Designing an antibody Fv against UPF0235 protein H0921_06575

The target is UPF0235 protein H0921_06575 from Gemmataceae, with this sequence: MTTLTVHNHPEGVVVEIWVQPRAKQNAFLGIHDGKWRIALTAPAQQGRANAALMAFLAEWLHLRRSQIVLLRGQTHRHKTLLLRDVTENQLRQHLRSLFSEGE

Here is the starting Fv, numbered sequentially along each chain: VH: EVQLQQPGPVLVKPGPSVKISCKASGFTFDDTLIHWVKQSHGKSLEWIGLVELLSGNTYYNQQFKGKATLTVDTSSSTAYMDLNSLTSEDSAVYYCTRFVWLSVDNMVWGTGTTVTVSS VL: QIVLTQSPALMAASPGEKVTITCSVSSSSRILLFHWYQQKSETSPKPWIYGAFFAKSGVPVRFSGSGSGTSYSLTISSMEAEDAATYYCQQFHGRRLTFGGGTKLEIK

The predicted pose of the binder on its target:
Amino acid sequence: MTTLTVHNHPEGVVVEIWVQPRAKQNAFLGIHDGKWRIALTAPAQQGRANAALMAFLAEWLHLRRSQIVLLRGQTHRHKTLLLRDVTENQLRQHLRSLFSEGE
Amino acid sequence: EVQLQQPGPVLVKPGPSVKISCKASGFTFDDTLIHWVKQSHGKSLEWIGLVELLSGNTYYNQQFKGKATLTVDTSSSTAYMDLNSLTSEDSAVYYCTRFVWLSVDNMVWGTGTTVTVSS
Amino acid sequence: QIVLTQSPALMAASPGEKVTITCSVSSSSRILLFHWYQQKSETSPKPWIYGAFFAKSGVPVRFSGSGSGTSYSLTISSMEAEDAATYYCQQFHGRRLTFGGGTKLEIK
């Protein structure tokens, strides 16, 4: 099994993200250079892009907003997030399910 | 460096089959998918199907079921495509390509094999 | 199921002209593995732009990707002779690859 580009943390997993703001849809664009590439409709203004990112991930990955913590990148497109109470294996299984839906 | 090596051009008669290899090198086996694609002269690319390298599981485009058979030899890191019942319609360039699940960094195209079916 | 419609099928541009090639997708997805390829005569397709937006290493800076939803574009800000090629859009939908019909771009 290919390892997702996430890092273990005592409280869950850490994911590196690159945000493309002002897109016309929210979408996962794939993994490049160890970062999840995520398009967001929100404008580049940090507060709005960060809120939109957390909302997208919560809805997409079936997490509560309280499970998603911005560790770094408050004002940058490269963001580091902690997903609390999630294992890499649980995340992988969820993404595989979503991938199969597109068949 | 990741590479997918295919044989050079082949000339075959209508009726029998041909087996095209795709030798993978330069990466570890994981969730690698080997896709096969047909490009007829002057036409767009058509997806034939895929094989999962570790499991040997296959998925086919409906249009190529019965025409193509995809297999893998994991010990040699080689995927194969058999085309049966050859006709002139099968004359094309055939590519194998690598895709690693969700990654966009590891897309590699094979060297291509031109198949010419002549009477 | 998924159809990618490229336009135009054929075009020509003079050196220095801006070029825009479009690709329409029959439906959108929250997992958008959408790519552009460049293919020159008698060679395999080369990955060119991935994730709709990101040029591969070694691709000239004059190339960019844009779009969202069901409409995507590849743009060359200033045409050069070496850019003459056929360009394909491609999307993964589940395990399936779907390709556009291609745009043949010629130099005037």
């Amino acid at each position: 099994m290919t390892t997702l580009t996430v890092h273990n943390h005592p409280e869950g997993v850490v994911v590196e993200i690159w945000v493309q703001p002002r897109a016309k849809q929210n979408a996962f664009l794939g993994i490049h250079d160890g970062k999840w590439r995520i398009a967001l409709t929100a404008p580049a203004q940090q507060g709005r892009a960060n809120a939109a990112l957390m909302a997208f991930l919560a809805e997409w990955l079936h997490l509560r907003r309280s499970q998603i913590v911005l560790l770094r990148g408050q004002t940058h497109r490269h963001k580091t997030l902690l997903l609390r109470d999630v294992t890499e294996n649980q995340l992988r299984q969820h993404l595989r399910s979503l991938f199969s839906e597109g068949e | 460096e990741v590479q997918l090596q295919q044989p050079g051009p082949v000339l075959v008669k209508p009726g029998p089959s041909v087996k095209i290899s795709c030798k993978a090198s330069g990466f570890t086996f994981d969730d690698t998918l080997i896709h096969w694609v047909k490009q007829s002269h002057g036409k767009s690319l058509e997806w034939i199907g895929l094989v999962e390298l570790l499991s040997g599981n296959t998925y086919y485009n409906q249009q190529f079921k019965g025409k193509a058979t995809l297999t893998v030899d994991t010990s040699s890191s080689t995927a194969y495509m058999d085309l049966n019942s050859l006709t002139s319609e099968d004359s094309a360039v055939y590519y194998c390509t690598r895709f690693v699940w969700l990654s966009v960094d590891n897309m590699v195209w094979g060297t291509g094999t031109t198949v010419t079916v002549s009477s | 199921q998924i159809v990618l419609t490229q336009s135009p099928a054929l075009m020509a541009a003079s050196p220095g002209e801006k070029v825009t090639i479009t690709c329409s997708v029959s439906s959108s997805s929250r997992i958008l593995l959408f790519h552009w390829y460049q293919q020159k005569s008698e060679t395999s397709p080369k990955p060119w732009i991935y994730g709709a937006f990101f040029a591969k290493s070694g691709v000239p800076v004059r190339f960019s990707g844009s779009g969202s939803g069901t409409s995507y574009s590849l743009t060359i800000s200033s045409m050069e002779a070496e850019d003459a090629a056929t360009y394909y859009c491609q999307q993964f939908h589940g395990r399936r690859l779907t390709f556009g019909g291609g745009t043949k771009l010629e130099i005037k």

Nothing here has been made or tested, so every structure and binding effect is a prediction.

We begin with heavy-chain W101E plus light-chain H93Y, and the predicted effect is negative. Heavy-chain W101, in CDR-H3, lies against the target's helical R92, L95, R96 and F99, while light-chain H93, in CDR-L3, hydrogen bonds to the target's G102 backbone. The variant cannot be placed reliably. Glutamate probably covers that greasy surface poorly, though either change could be responsible.

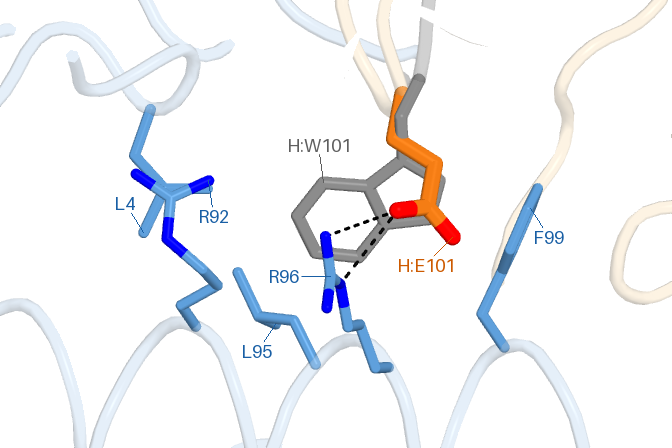
Heavy-chain W101E near target R92, L95, R96 and F99, with the old side chain gray, the new one orange and the target blue. Each close-up shows one of several predicted models, with close polar atoms joined by dashes; the discussion ignores those that don't recur across predictions.

Light-chain G94D has a strongly negative predicted effect. This CDR-L3 glycine only grazes the target's F99, G102 and E103, yet with aspartate no dependable complex emerges. The loop may need glycine's flexibility, or the new acid may repel E103.

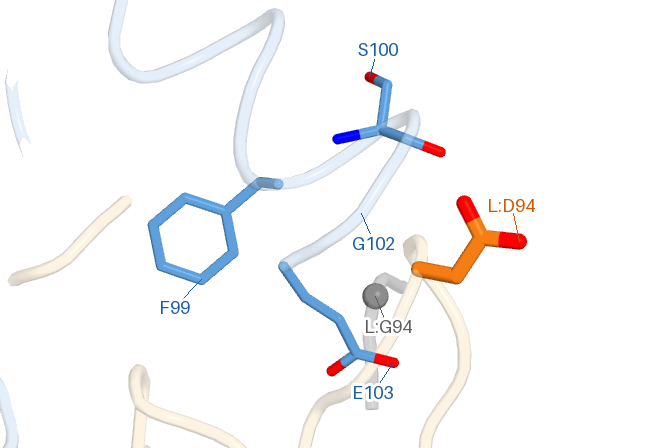
Light-chain G94D beside target F99, S100, G102 and E103.

For heavy-chain D105Q, the prediction is strongly negative. The CDR-H3 aspartate rests against the target's H32 and hydrogen bonds to both H32 and the D33 backbone. With glutamine, longer and neutral, the binding position becomes uncertain, suggesting that a short, precise fit matters here.

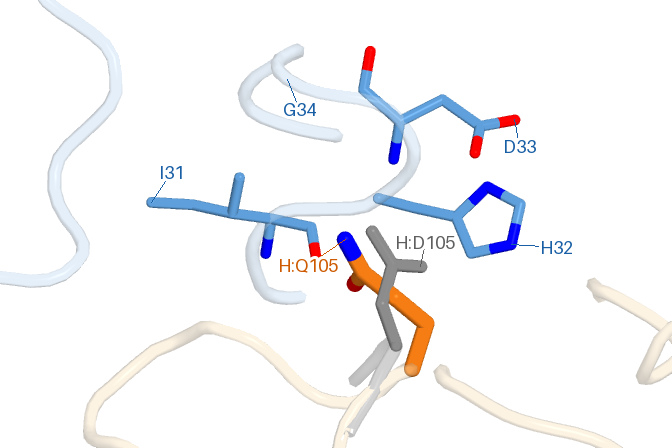
Heavy-chain D105Q with target I31, H32, D33 and G34.

Heavy-chain F99L plus light-chain H93Y gives a negative predicted effect. Heavy-chain F99 has no lasting target contact, though it may support CDR-H3. Tyrosine again replaces the histidine bonded to target G102, and again the docking is unresolved. It may be too bulky, but it has not been tried alone.

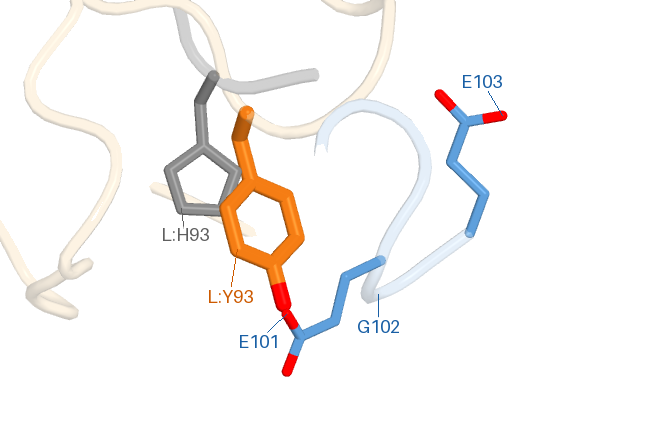
Light-chain H93Y beside target E101, G102 and E103.

Next come heavy-chain D31R+D105S and light-chain G51W, with a strongly negative predicted effect. No trustworthy arrangement emerges, and each change is suspect. In CDR-H1, arginine replaces the acid paired with the target's R96. Serine removes the carboxylate at target H32, and tryptophan adds bulk where a CDR-L2 glycine skims target L29.

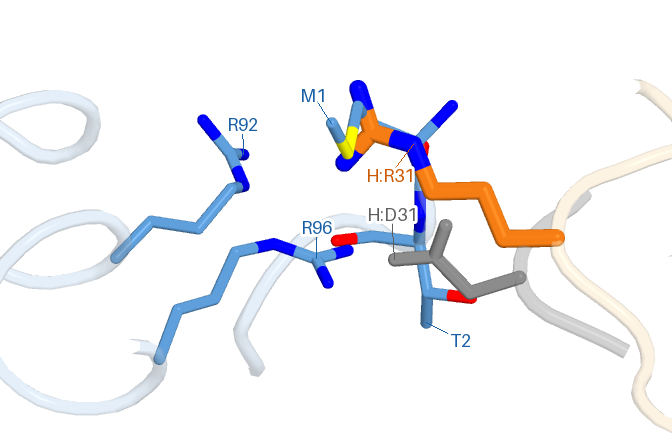
Heavy-chain D31R, laid onto the earlier design's pose, with target M1, T2, R92 and R96.

With heavy-chain D31E, the predicted effect is neutral, and we keep the incumbent. Glutamate makes the same salt bridge to the target's R96, so charge seems to matter more than length here.

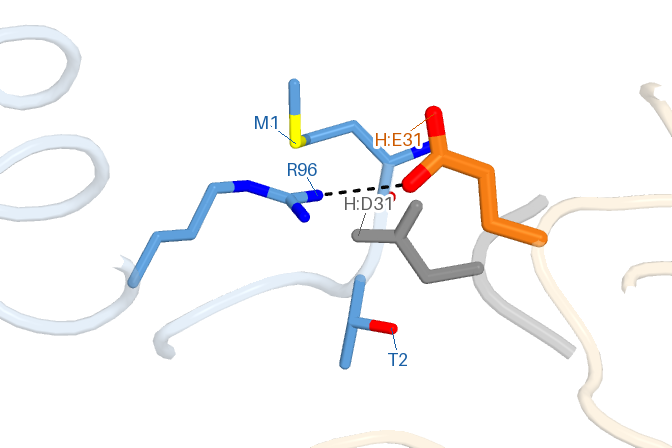
Heavy-chain D31E near target M1, T2 and R96.

Light-chain K56E has a positive predicted effect, and this variant becomes the incumbent. Neither residue at this CDR-L2 position holds a contact with the target. Longer-range electrostatics might contribute, but the contacts do not explain the gain.

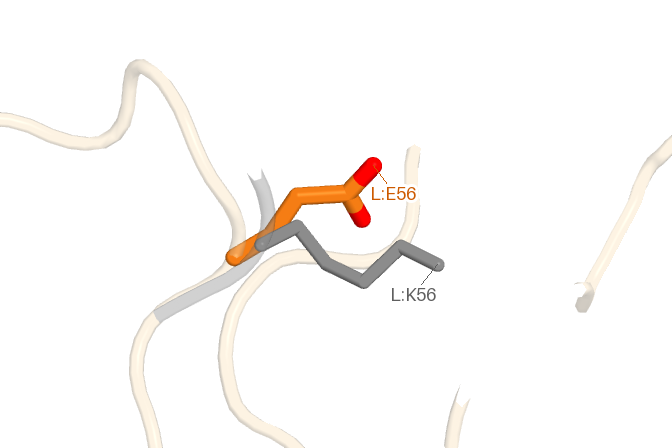
Light-chain K56E, with no target residue close enough to draw.

When we combine heavy-chain V104G with light-chain R30P+H93Y, the prediction is strongly negative. Heavy-chain V104 pairs its backbone with target I31 and leans on H32. Light-chain R30, in CDR-L1, pairs its backbone with target F28 and forms a salt bridge to E59. Glycine could loosen one pairing, while proline lacks both the amide hydrogen and the charge. With tyrosine also present and no clear docking, we cannot divide the blame.

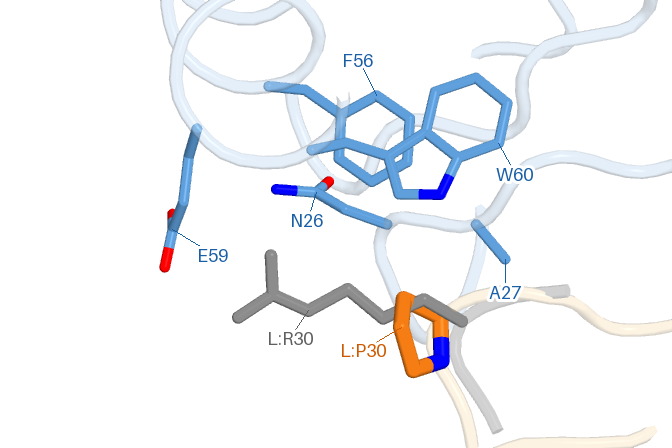
Light-chain R30P among target N26, A27, F56, E59 and W60.

Heavy-chain W101E+V104N is strongly negative in its predicted effect. Polar groups replace the tryptophan covering the target's helix and the valine against its H32, and the complex is left undefined. Both sites plausibly prefer nonpolar side chains, and valine also suits an extended backbone.

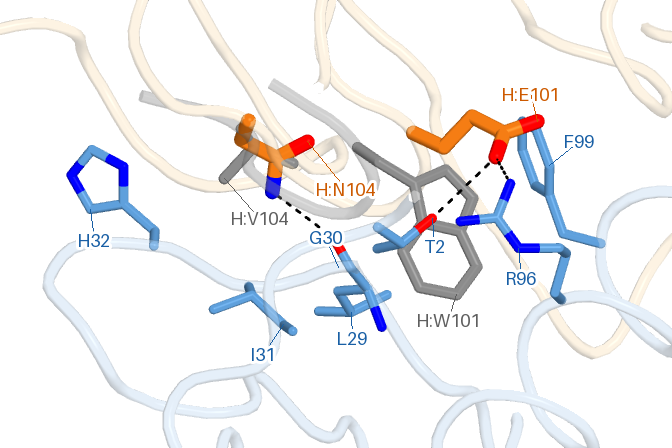
Heavy-chain W101E+V104N near target I31, H32, R96 and F99.

The predicted effect of heavy-chain D105T plus light-chain R95K is negative. Threonine still touches the target's H32 but loses the bond to the D33 backbone. Lysine, in CDR-L3, trades a backbone hydrogen bond with target E103 for contact with S100, and remains near the like-charged R96. The lost bonds may account for the decline.

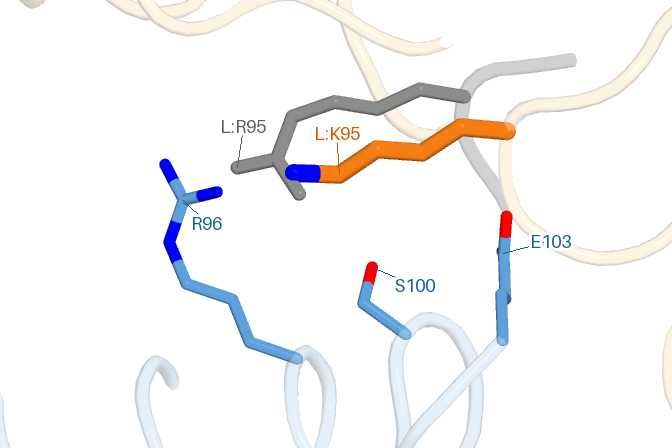
Light-chain R95K with target R96, S100 and E103.

For heavy-chain F29D+D30F plus light-chain F53K, we get a negative predicted effect. In CDR-H1, the new aspartate only brushes target M1 and T3, while the new phenylalanine meets R92. In CDR-L2, lysine touches target Q20 where phenylalanine covered L29, and neighboring light-chain F54 leaves L29 too. Losing that cover, or the probably structural heavy-chain F29, could be the cost.

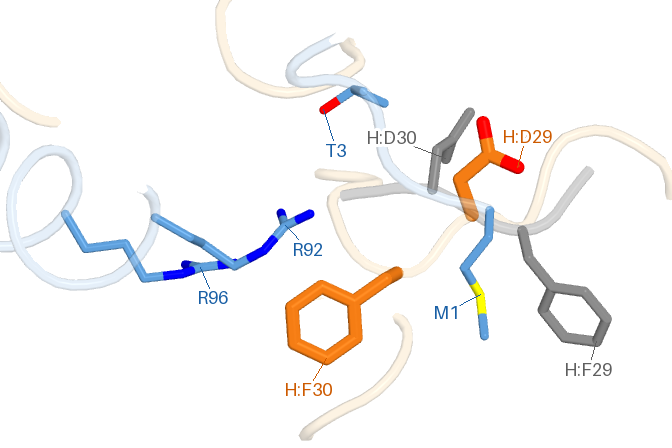
Heavy-chain F29D+D30F near target M1, T3, R92 and R96, with the old binder laid onto the new pose.

Heavy-chain S103Y+M107I plus light-chain H93S has a strongly positive predicted effect and gives us a new incumbent. In CDR-H3, serine hardly reached the target's I31, whereas tyrosine lies against both I31 and T5. Heavy-chain 107 stays off the target. Light-chain S93 gives up the bond to target G102, so that bond appears dispensable. The ring's added coverage is an attractive explanation, but the three changes arrive together.

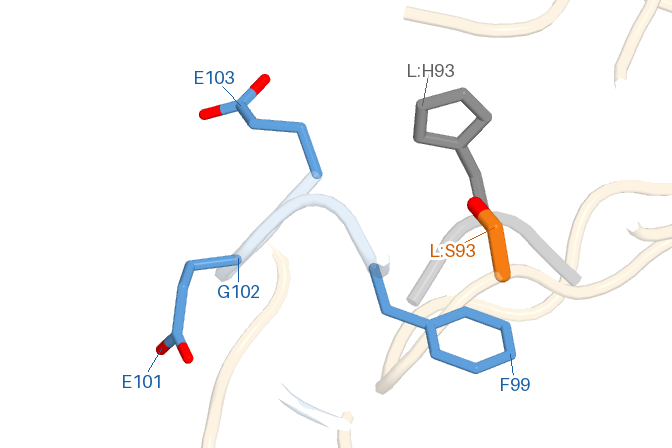
Light-chain H93S beside target F99, E101, G102 and E103.

With heavy-chain Y103L plus light-chain R95A, the predicted effect is strongly negative. Leucine retains target I31 but exchanges T5 for T3, and heavy-chain W101 slips off target R92. New salt bridges elsewhere do not compensate. Light-chain 95 has no stable contact before or after, which points tentatively to the missing tyrosine.

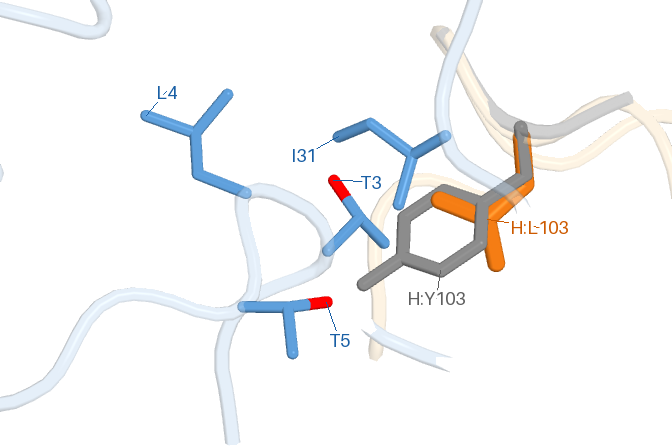
Heavy-chain Y103L with target T3, L4, T5 and I31.

Light-chain Y50S+F92S yields a positive predicted effect and takes over as the incumbent. Framework Y50 touched and hydrogen bonded to the target's H32, and serine does neither. Position 92, in CDR-L3, makes no regular contact either way. Among other shifts, light-chain F54 now reaches H32 and heavy-chain D31 pairs with target R92, while light-chain contacts with target L29 and Q25 are lost. Removing bulk may let the Fv settle differently.

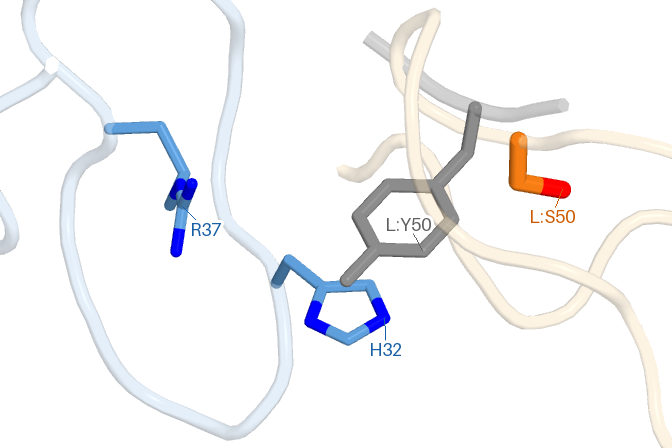
Light-chain Y50S near target H32 and R37.

The prediction for heavy-chain D31N+W101D+Y103V is strongly negative. Asparagine loses the salt bridge to target R92. Aspartate gives up the tryptophan's hold on target L4, R92, L95 and R96. Valine scarcely reaches target I31 and loses both T5 and the tyrosine's hydrogen bond to the T3 backbone. Any of these losses could contribute.

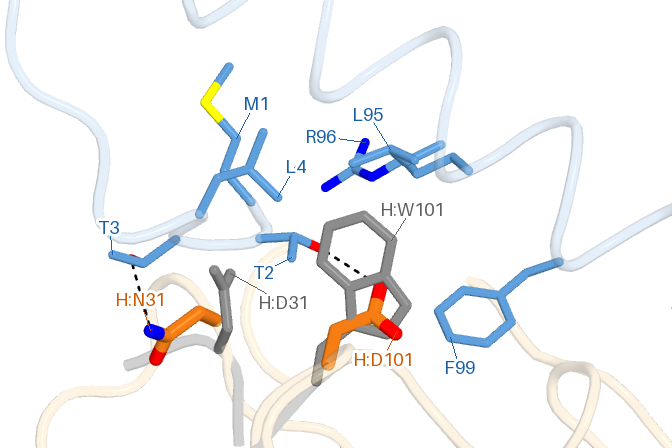
Heavy-chain W101D+D31N near target T3, L4, L95, R96 and F99.

Heavy-chain E52G+Y103D brings a strongly negative predicted effect. Glycine removes a CDR-H2 salt bridge to the target's R96, and aspartate only skims target T3 and I31. Every variant replacing this tyrosine has fared badly, consistent with a need for its ring, although each carried other changes.

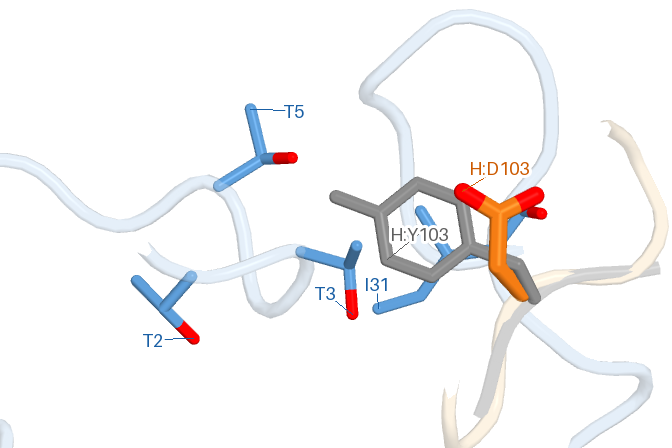
Heavy-chain Y103D with target T2, T3, T5 and I31.

For light-chain L32V+F54S, the predicted effect is positive, and the changes are kept. Valine preserves the CDR-L1 backbone pairing with target F28, and its branched shape may favor that geometry. Serine, in CDR-L2, still touches target H32 and hydrogen bonds to R37, which phenylalanine merely lay against. Either could supply the gain.

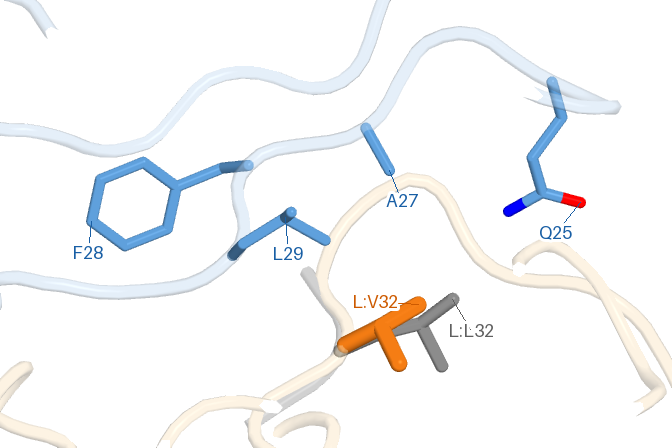
Light-chain L32V beside target Q25, A27, F28 and L29.

That variant is the best overall, with predicted binding far better than at the start and a well-defined modelled interface. It carries heavy-chain S103Y+M107I and light-chain L32V+Y50S+F54S+K56E+F92S+H93S.

Its sequence is: VH: EVQLQQPGPVLVKPGPSVKISCKASGFTFDDTLIHWVKQSHGKSLEWIGLVELLSGNTYYNQQFKGKATLTVDTSSSTAYMDLNSLTSEDSAVYYCTRFVWLYVDNIVWGTGTTVTVSS VL: QIVLTQSPALMAASPGEKVTITCSVSSSSRIVLFHWYQQKSETSPKPWISGAFSAESGVPVRFSGSGSGTSYSLTISSMEAEDAATYYCQQSSGRRLTFGGGTKLEIK

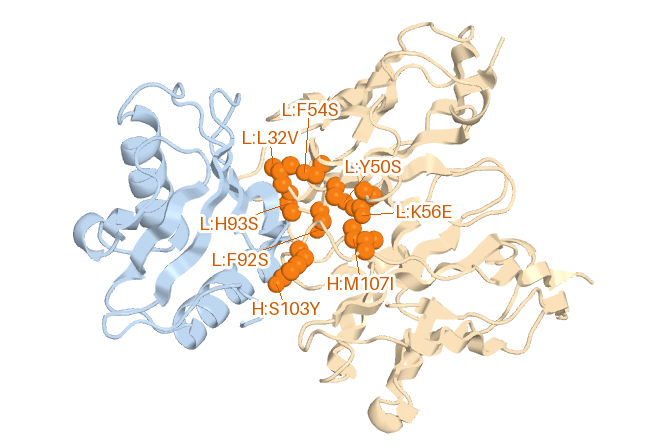
The final complex, with the target pale blue, the binder pale orange and side chains that differ from the start as orange spheres.

So what does this target want? The predictions favor backbone pairing along its exposed strand, with heavy-chain L102 and V104 on target I31, and light-chain R30 and V32 on target F28. Around that, they favor hydrophobic cover: heavy-chain W101 on the helix at R92, L95 and R96, heavy-chain Y103 on T3 and I31, and heavy-chain L102 with light-chain I31 and L33 around target F28, W60 and F99.

At the rim, they favor acids at heavy-chain 31 and 52 facing target R92 and R96, aspartate at heavy-chain 105 beside target H32 and D33, and arginine at light-chain 30 facing target E59. Small polar residues at light-chain 50, 54, 92 and 93 do well in combination, and glutamate is favored at light-chain 56.

The clearest changes to avoid are light-chain G94D and heavy-chain D105Q, each costly alone. From combined changes, the predictions also discourage acids at heavy-chain 101, smaller residues at heavy-chain 103, glycine or asparagine at heavy-chain 104, proline at light-chain 30 and tyrosine at light-chain 93.